Substitutions in a nanobody modelled against an archaeal AsnC/Lrp protein

The target is an archaeal transcription regulator AsnC/Lrp ligand binding domain-containing protein.

Target sequence: MPTAYFLLNVAINHEVEVIDKVKQILTQQQSIDFEIQGVYGVYDIIIKITADSDDNIRHLALDKIKSIINIQSAITMMVNDN

Starting nanobody, numbered sequentially along the chain: QVQLVESGGGSVQAGGSLRLSCVASGDVDSIGTVGWFRQAPGKEREGVAALFLYSGSTYYADSVKGRFTVSLDNAKNTVYLQMNSLKPEDTALYYCAAEDRYYYSSSGGKGYAYWGQGTQVTVSA

Predicted starting complex, target first:
């Protein structure tokens, strides 16, 4: 099944707020698995998503997660599993 | 560093109600999500409900939607599971569990670091 990582930077002191909103969005989706981890470093939050199609992952990234307020930047990395 | 104690289990007739309590102590500020799980004899543990503490949003398994409600009393560090219209198939050992506020996983209990001892709910036909 297709897997991607979303790498987020967020406004300072909004990490828990953004994590909570990602939880809300992703728990409502069908046919996905996900894991969210706050981190230190170049990014603030890493999200791993496994879904039934690349289209499902792209729609989640573009339509749902990137619209969350207090996200300053977002990168999507598709897993190369060949 | 977080302790969870469930209470409120018992025996009821089908159609009855029970309210479970989950009291948290220790480093309660680190908690981001409280989940309710259940395990019937011979079955795998399954997620029933969750409360996302920052937003107050909730999640329910399809089998309990409309019948179960999760809520928080922040002053008492207590999460409740109100179970209405109970059915014999709700019979199980019920657990509360807690995840860190910087972590979440959709994999049925994976990442839940703290677990209570469980409280038995028995629903007679």
């Amino acid at each position: 099944m297709p897997t991607a990582y979303f790498l987020l930077n967020v406004a300072i002191n909004h990490e828990v707020e953004v994590i909570d909103k990602v939880k809300q969005i992703l728990t409502q989706q069908q046919s996905i698995d996900f894991e969210i981890q706050g981190v230190y470093g170049v990014y603030d939050i890493i999200i791993k998503i496994t879904a039934d199609s690349d289209d499902n992952i792209r729609h989640l990234a573009l339509d749902k997660i990137k619209s969350i307020i207090n996200i300053q930047s977002a990168i999507t990395m598709m897993v190369n599993d060949n | 560093q977080v302790q969870l104690v469930e209470s409120g289990g018992g025996s009821v007739q089908a159609g009855g109600s029970l309210r479970l309590s989950c009291v948290a102590s220790g480093d309660v500020d680190s908690i981001g999500t409280v989940g309710w799980f259940r395990q019937a004899p011979g079955k795998e543990r399954e997620g029933v409900a969750a409360l996302f503490l920052y937003s107050g949003s909730t999640y329910y398994a399809d089998s309990v939607k409309g019948r179960f409600t999760v809520s928080l009393d922040n002053a008492k560090n207590t999460v409740y599971l109100q179970m209405n219209s109970l059915k014999p198939e709700d019979t199980a050992l019920y657990y509360c569990a807690a995840e860190d506020r910087y972590y979440y996983s959709s994999s049925g209990g994976k990442g839940y670091a703290y677990w209570g001892q469980g409280t038995q709910v028995t629903v007679s036909a």

All structures and binding outcomes here are computed predictions, and none has been measured.

Round 1 makes the substitution p.Tyr54Ile in the nanobody's CDR2 loop. The starting design, which is the first reference, cannot be placed reliably on the target, so the tyrosine's partners are unknown. The variant scores below the reference. Its placement is also uncertain, leaving no contacts to explain why a branched aliphatic side chain fares worse than the ring.

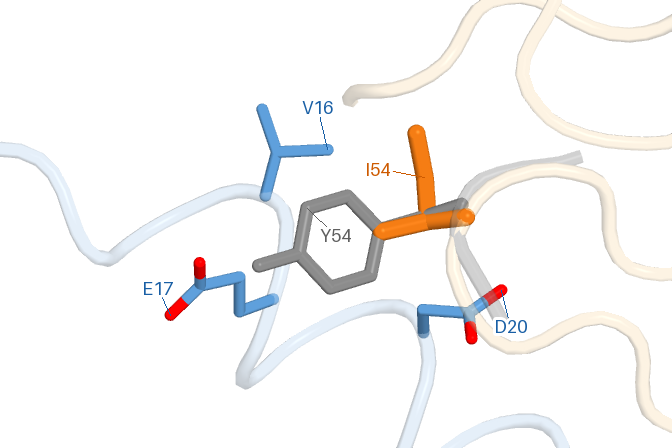
The p.Tyr54Ile site, with the old side chain in gray, the new one in orange and target Val16, Glu17 and Asp20 in blue. Each close-up shows one of several predicted models, with close polar atoms joined by dashes; the discussion ignores those that don't recur across predictions.

Round 2 moves to CDR3, where p.Tyr102Ser replaces a large aromatic residue of unknown contacts with a small polar one. Predicted affinity is lower. The lost ring may have offered useful packing surface, but without a dependable model of the complex that is a guess.

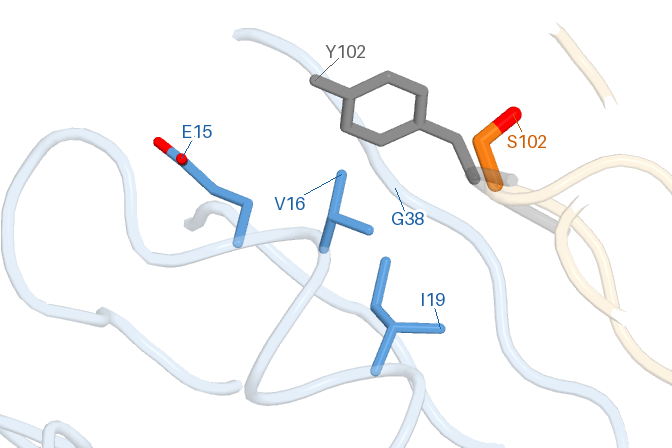
The p.Tyr102Ser site with target Glu15, Val16, Ile19 and Gly38.

In round 3, p.Arg101Ser + p.Tyr104Thr removes a positive charge and a ring from CDR3, neither with identifiable partners. The pair is predicted to be roughly neutral, and the reference stays. The binding mode is still unresolved, so this says little about either residue's value in a well-formed interface.

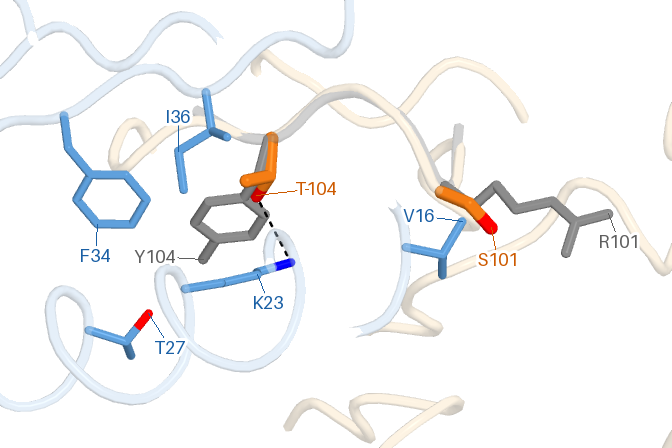
The p.Arg101Ser + p.Tyr104Thr sites with target Val16, Lys23, Thr27, Phe34 and Ile36.

Round 4 tries p.Thr33Arg + p.Tyr54Phe, putting a long cationic side chain in CDR1 and removing a hydroxyl from CDR2. Again, the original contacts are unknown. The modelled interaction gets weaker. No trustworthy arrangement emerges, and the cost cannot be assigned to either substitution.

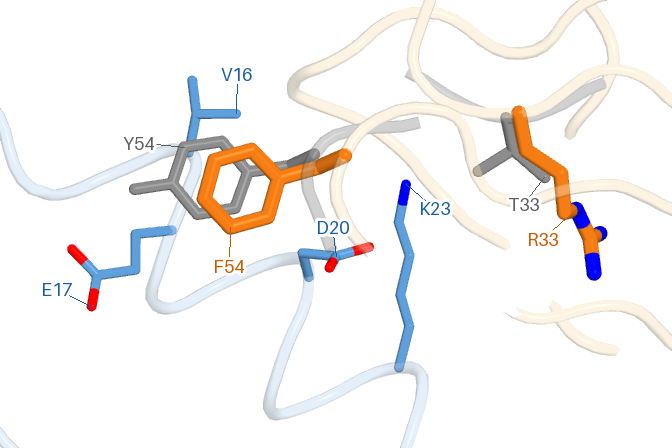
The p.Thr33Arg + p.Tyr54Phe sites with target Val16, Glu17, Asp20 and Lys23.

Round 5, p.Phe52Asn + p.Tyr103Val, replaces aromatic residues in CDR2 and CDR3 whose partners are likewise undefined. This variant scores below the reference. It too lacks a settled position on the target, so contacts offer no explanation.

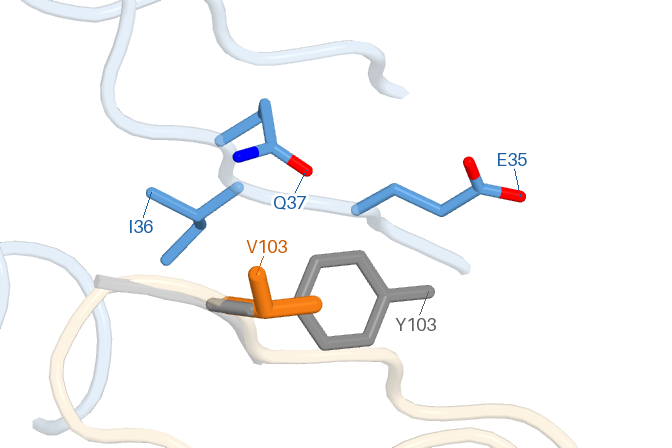
The p.Tyr103Val site with target Glu35, Ile36 and Gln37.

Round 6 changes the same CDR3 tyrosine on its own, with p.Tyr103Arg. Predicted affinity is much higher, and this design becomes the reference. The nanobody now has a credible placement, in which its Arg103 only grazes target Lys23, Ile36 and Gln37. Such light contact does not explain so large a gain. A positive charge may suit a target strand that carries Asp33 and Glu35, or arginine may let the loop lie differently.

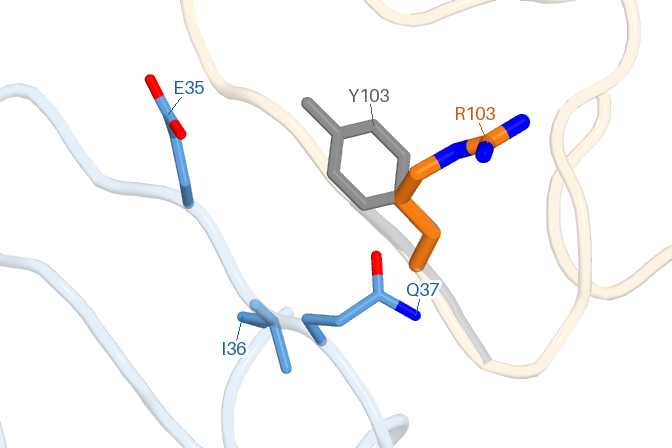
The p.Tyr103Arg site with target Glu35, Ile36 and Gln37.

With Arg103 carried forward, round 7 tests p.Gly109Ser at a CDR3 position that makes no consistent contact with the target. The modelled interface deteriorates sharply. Serine finds no steady partner either, yet contacts vanish elsewhere: nanobody Phe52 against target Gln24, the hydrogen bond from the nanobody's Tyr54 backbone to target Asp20, and that from nanobody Ser106 to target Asp33. Glycine allows backbone angles that other residues resist, so it probably supports a loop shape on which the wider interface depends.

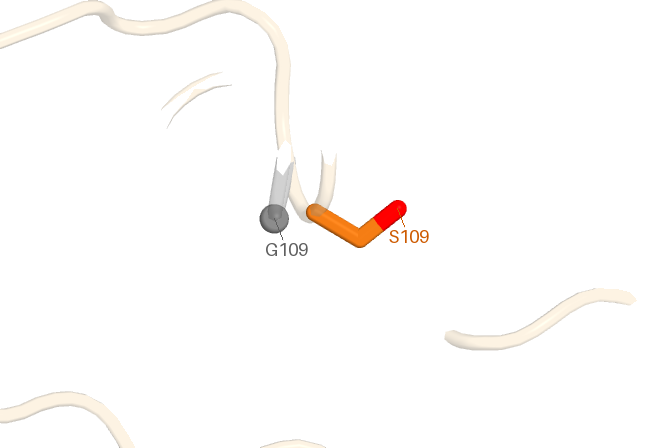
The p.Gly109Ser site, with no target residue near enough to draw.

Round 8 tests p.Tyr54Phe alone. In the reference, this tyrosine lies against Val16, Glu17 and Asp20 on the target helix, and its backbone hydrogen-bonds to that aspartate. The substitution is predicted to be deleterious. Phenylalanine keeps all these contacts, so they do not explain the drop, though the hydroxyl may be better suited to such acidic, polar surroundings.

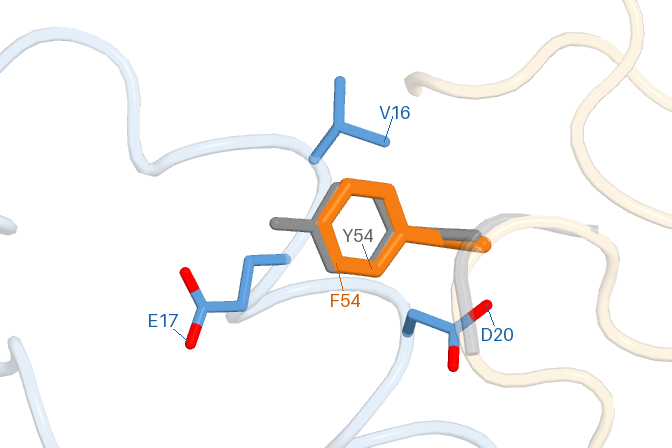
The p.Tyr54Phe site with target Val16, Glu17 and Asp20.

Round 9 alters neighbouring CDR2 residues with p.Phe52Ser + p.Leu53His. The phenylalanine rests against target Lys23, Gln24 and Thr27, while the leucine just brushes target Asp20. The variant scores far below the reference and can no longer be placed reliably. Losing the ring that covers the helix is a plausible cause, although the histidine could also contribute.

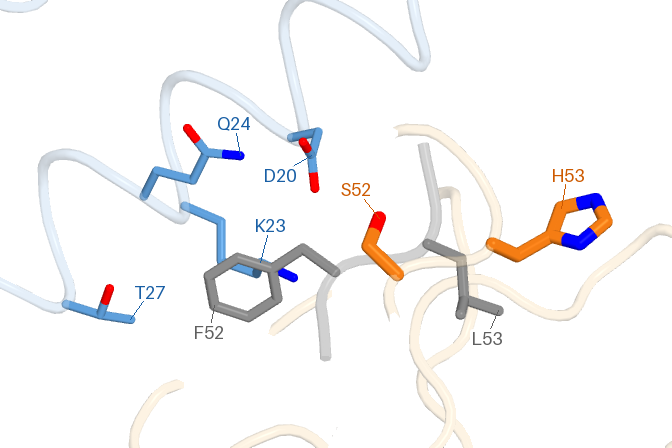
The p.Phe52Ser + p.Leu53His sites with target Asp20, Lys23, Gln24 and Thr27.

Round 10 brings p.Thr33Val + p.Ser106Ala. Nanobody Thr33 hydrogen-bonds to target Lys23. Ser106, in CDR3, hydrogen-bonds to target Asp33 and to the backbone of target Phe34, and also packs and pairs backbones with that phenylalanine. Predicted affinity is much lower, and the binding mode becomes uncertain. Both substitutions remove a hydroxyl with little change in size, which suggests that polar bonding matters at one or both sites.

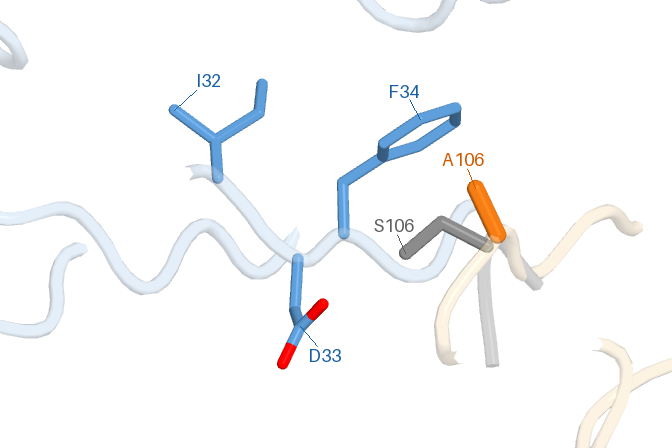
The p.Ser106Ala site with target Ile32, Asp33 and Phe34.

In round 11, p.Tyr54His puts a smaller, more polar ring where tyrosine meets target Val16, Glu17 and Asp20. The modelled interaction gets much weaker, with no dependable geometry to inspect. Histidine may offer too little hydrophobic surface to the valine and the carbon portions of the acidic side chains.

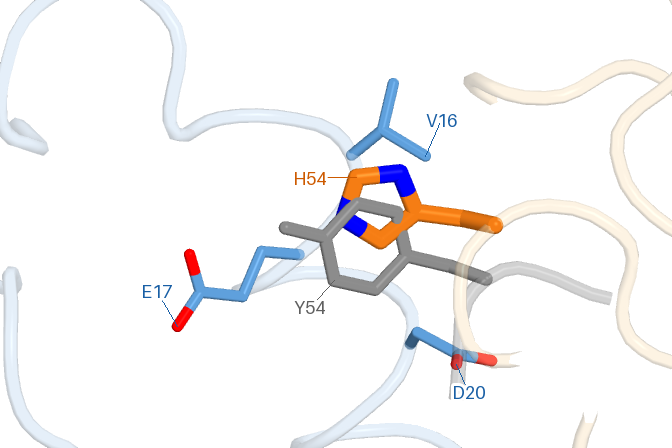
The p.Tyr54His site with target Val16, Glu17 and Asp20.

Round 12 presents a larger ring to the same patch of helix through p.Tyr54Trp. This is predicted to be strongly deleterious, and again the complex is poorly defined. The indole may be too bulky. Taken with isoleucine, phenylalanine and histidine, it suggests that the site prefers a tyrosine-sized ring, and that aromatic character alone is insufficient.

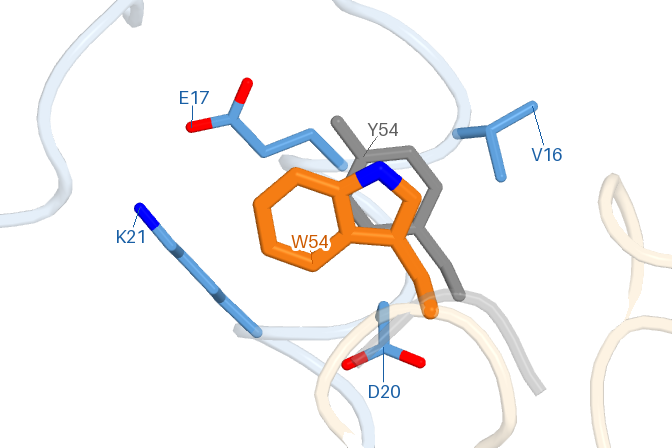
The p.Tyr54Trp site with target Val16, Glu17, Asp20 and Lys21.

Round 13 combines p.Ser107Arg + p.Gly109Ser, at CDR3 positions without persistent target partners. The design scores far below the reference and loses its clear placement. Replacing the glycine was very costly by itself in round 7 and could account for this result, so the arginine cannot be judged separately.

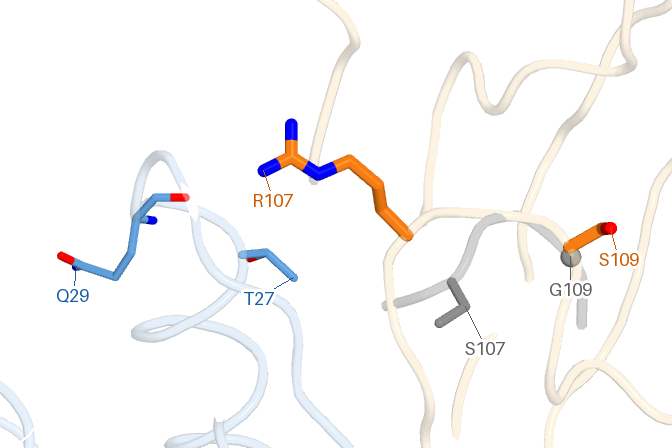
The p.Ser107Arg + p.Gly109Ser variant overlaid on the reference pose, with target Thr27 and Gln29.

Round 14 tries p.Ser55Asn + p.Tyr102Phe. Ser55, in CDR2, hydrogen-bonds to target Asp20 and Gln24. Nanobody Tyr102 sits against target Val16 and Gly38, pairing its backbone with the latter. The modelled interface deteriorates greatly, and no new contacts can be assigned. Asparagine may be too long to reproduce the serine's bonds, or the tyrosine hydroxyl may matter; this round cannot separate the two.

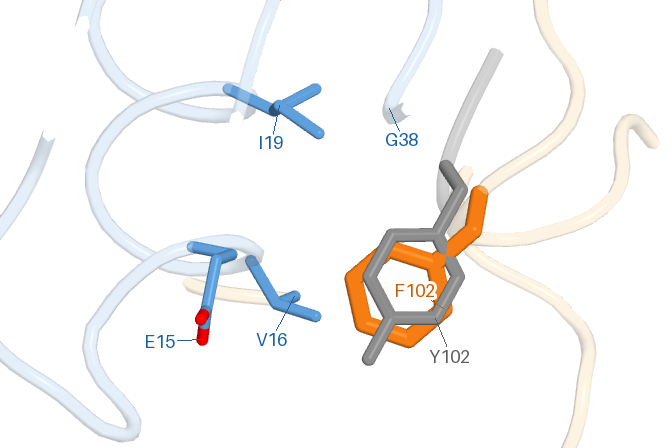
The p.Tyr102Phe site overlaid on the reference pose, with target Glu15, Val16, Ile19 and Gly38.

Round 15 pairs p.Tyr54Phe + p.Ser107Lys. The tyrosine contacts target Val16, Glu17 and Asp20, whereas the serine has no regular partner. Predicted affinity is higher, and both substitutions enter the reference. Nanobody Phe54 preserves the tyrosine's packing and backbone hydrogen bond, the new Lys107 forms a salt bridge with target Glu35, and nanobody Ser106 gains packing against target Asp33. Since p.Tyr54Phe alone was unfavorable in round 8, the gain points to the lysine, probably because its charge complements the acidic strand. A substitution can thus be carried forward without being helpful itself.

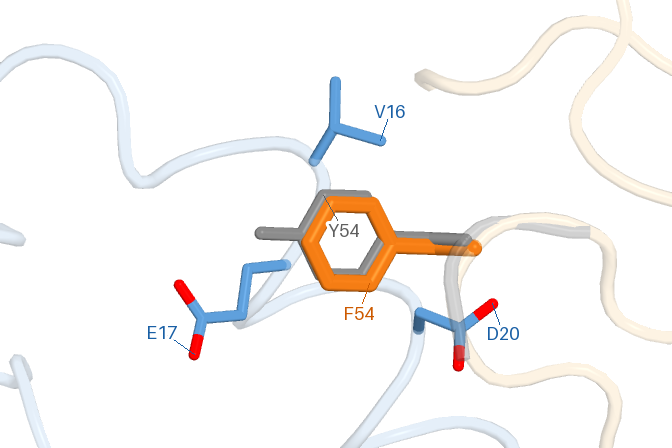
The p.Tyr54Phe site with target Val16, Glu17 and Asp20.

Round 16 applies p.Tyr59Ile + p.Arg101Lys. Tyr59, in CDR2, only skims target Thr27, and Arg101, in CDR3, leans on target Val16. The modelled interface improves, and the pair is kept. Nanobody Ile59 now packs against target Thr27, while nanobody Lys101 retains the valine contact. Elsewhere, nanobody Lys107 settles against target Asp33, nanobody Phe52 leaves target Thr27, and the backbone of nanobody Ser55 loses a hydrogen bond to target Asp20. The compact isoleucine may fit the threonine better, but neither substitution is tested alone.

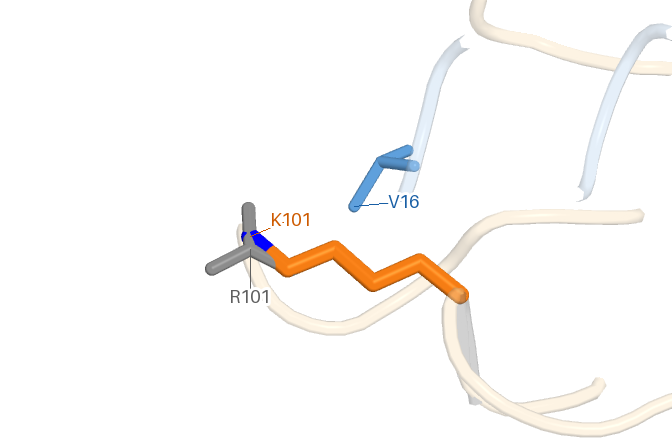
The p.Arg101Lys site with target Val16.

The best design overall is that of round 16, carrying p.Tyr54Phe + p.Tyr59Ile + p.Arg101Lys + p.Tyr103Arg + p.Ser107Lys. It scores far above the starting nanobody, and its interface is predicted with confidence.

Final sequence: QVQLVESGGGSVQAGGSLRLSCVASGDVDSIGTVGWFRQAPGKEREGVAALFLFSGSTIYADSVKGRFTVSLDNAKNTVYLQMNSLKPEDTALYYCAAEDKYRYSSKGGKGYAYWGQGTQVTVSA

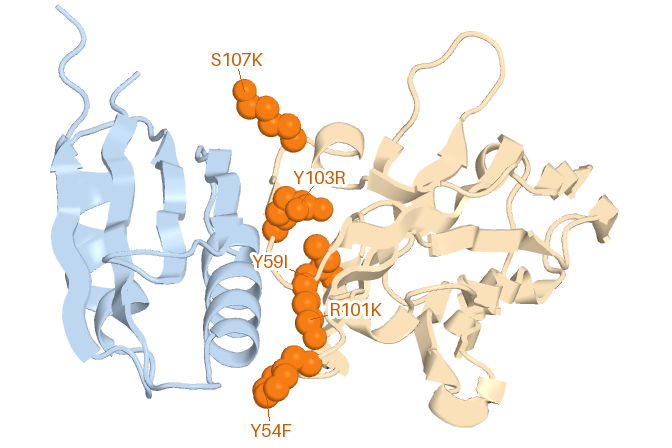
The whole final complex, with the target in pale blue, the nanobody in pale orange and side chains that differ from the start as orange spheres.

The predictions favor a binder that engages both the target's helix and its neighbouring strand. Along the helix, they favor nonpolar packing interspersed with small hydrogen-bonding side chains. Nanobody Phe52 covers target Lys23 and Gln24, nanobody Ile59 meets target Thr27, and a six-membered ring at nanobody position 54 lies on target Val16, Glu17 and Asp20, with tyrosine preferred in the only direct comparison with phenylalanine. The nanobody's Thr33, Ser55 and Ser57 supply hydrogen bonds to the patch formed by target Asp20, Lys23 and Gln24, while its Lys101 and Tyr102 both reach target Val16.

Along the strand, nanobody Tyr102, Tyr104 and Ser106 pair their backbones with target Gly38, Ile36 and Phe34, respectively, and the serine also bonds to target Asp33. The best-supported predicted gains come from long, positive side chains in this stretch of CDR3, Arg103 and Lys107. In the final model they pack against target Gln37 and Asp33, respectively. The lysine's earlier salt bridge is not among the final contacts, so general charge complementarity is a safer lesson than any single ion pair.

The predictions disfavor isoleucine, histidine or tryptophan at nanobody position 54, and serine in place of its Tyr102. On the less direct evidence of paired substitutions, they also discourage removing the ring at nanobody position 52 or the hydroxyls at 33, 55 and 106. Finally, they favor keeping nanobody Gly109, which appears to support the interface without steadily touching the target.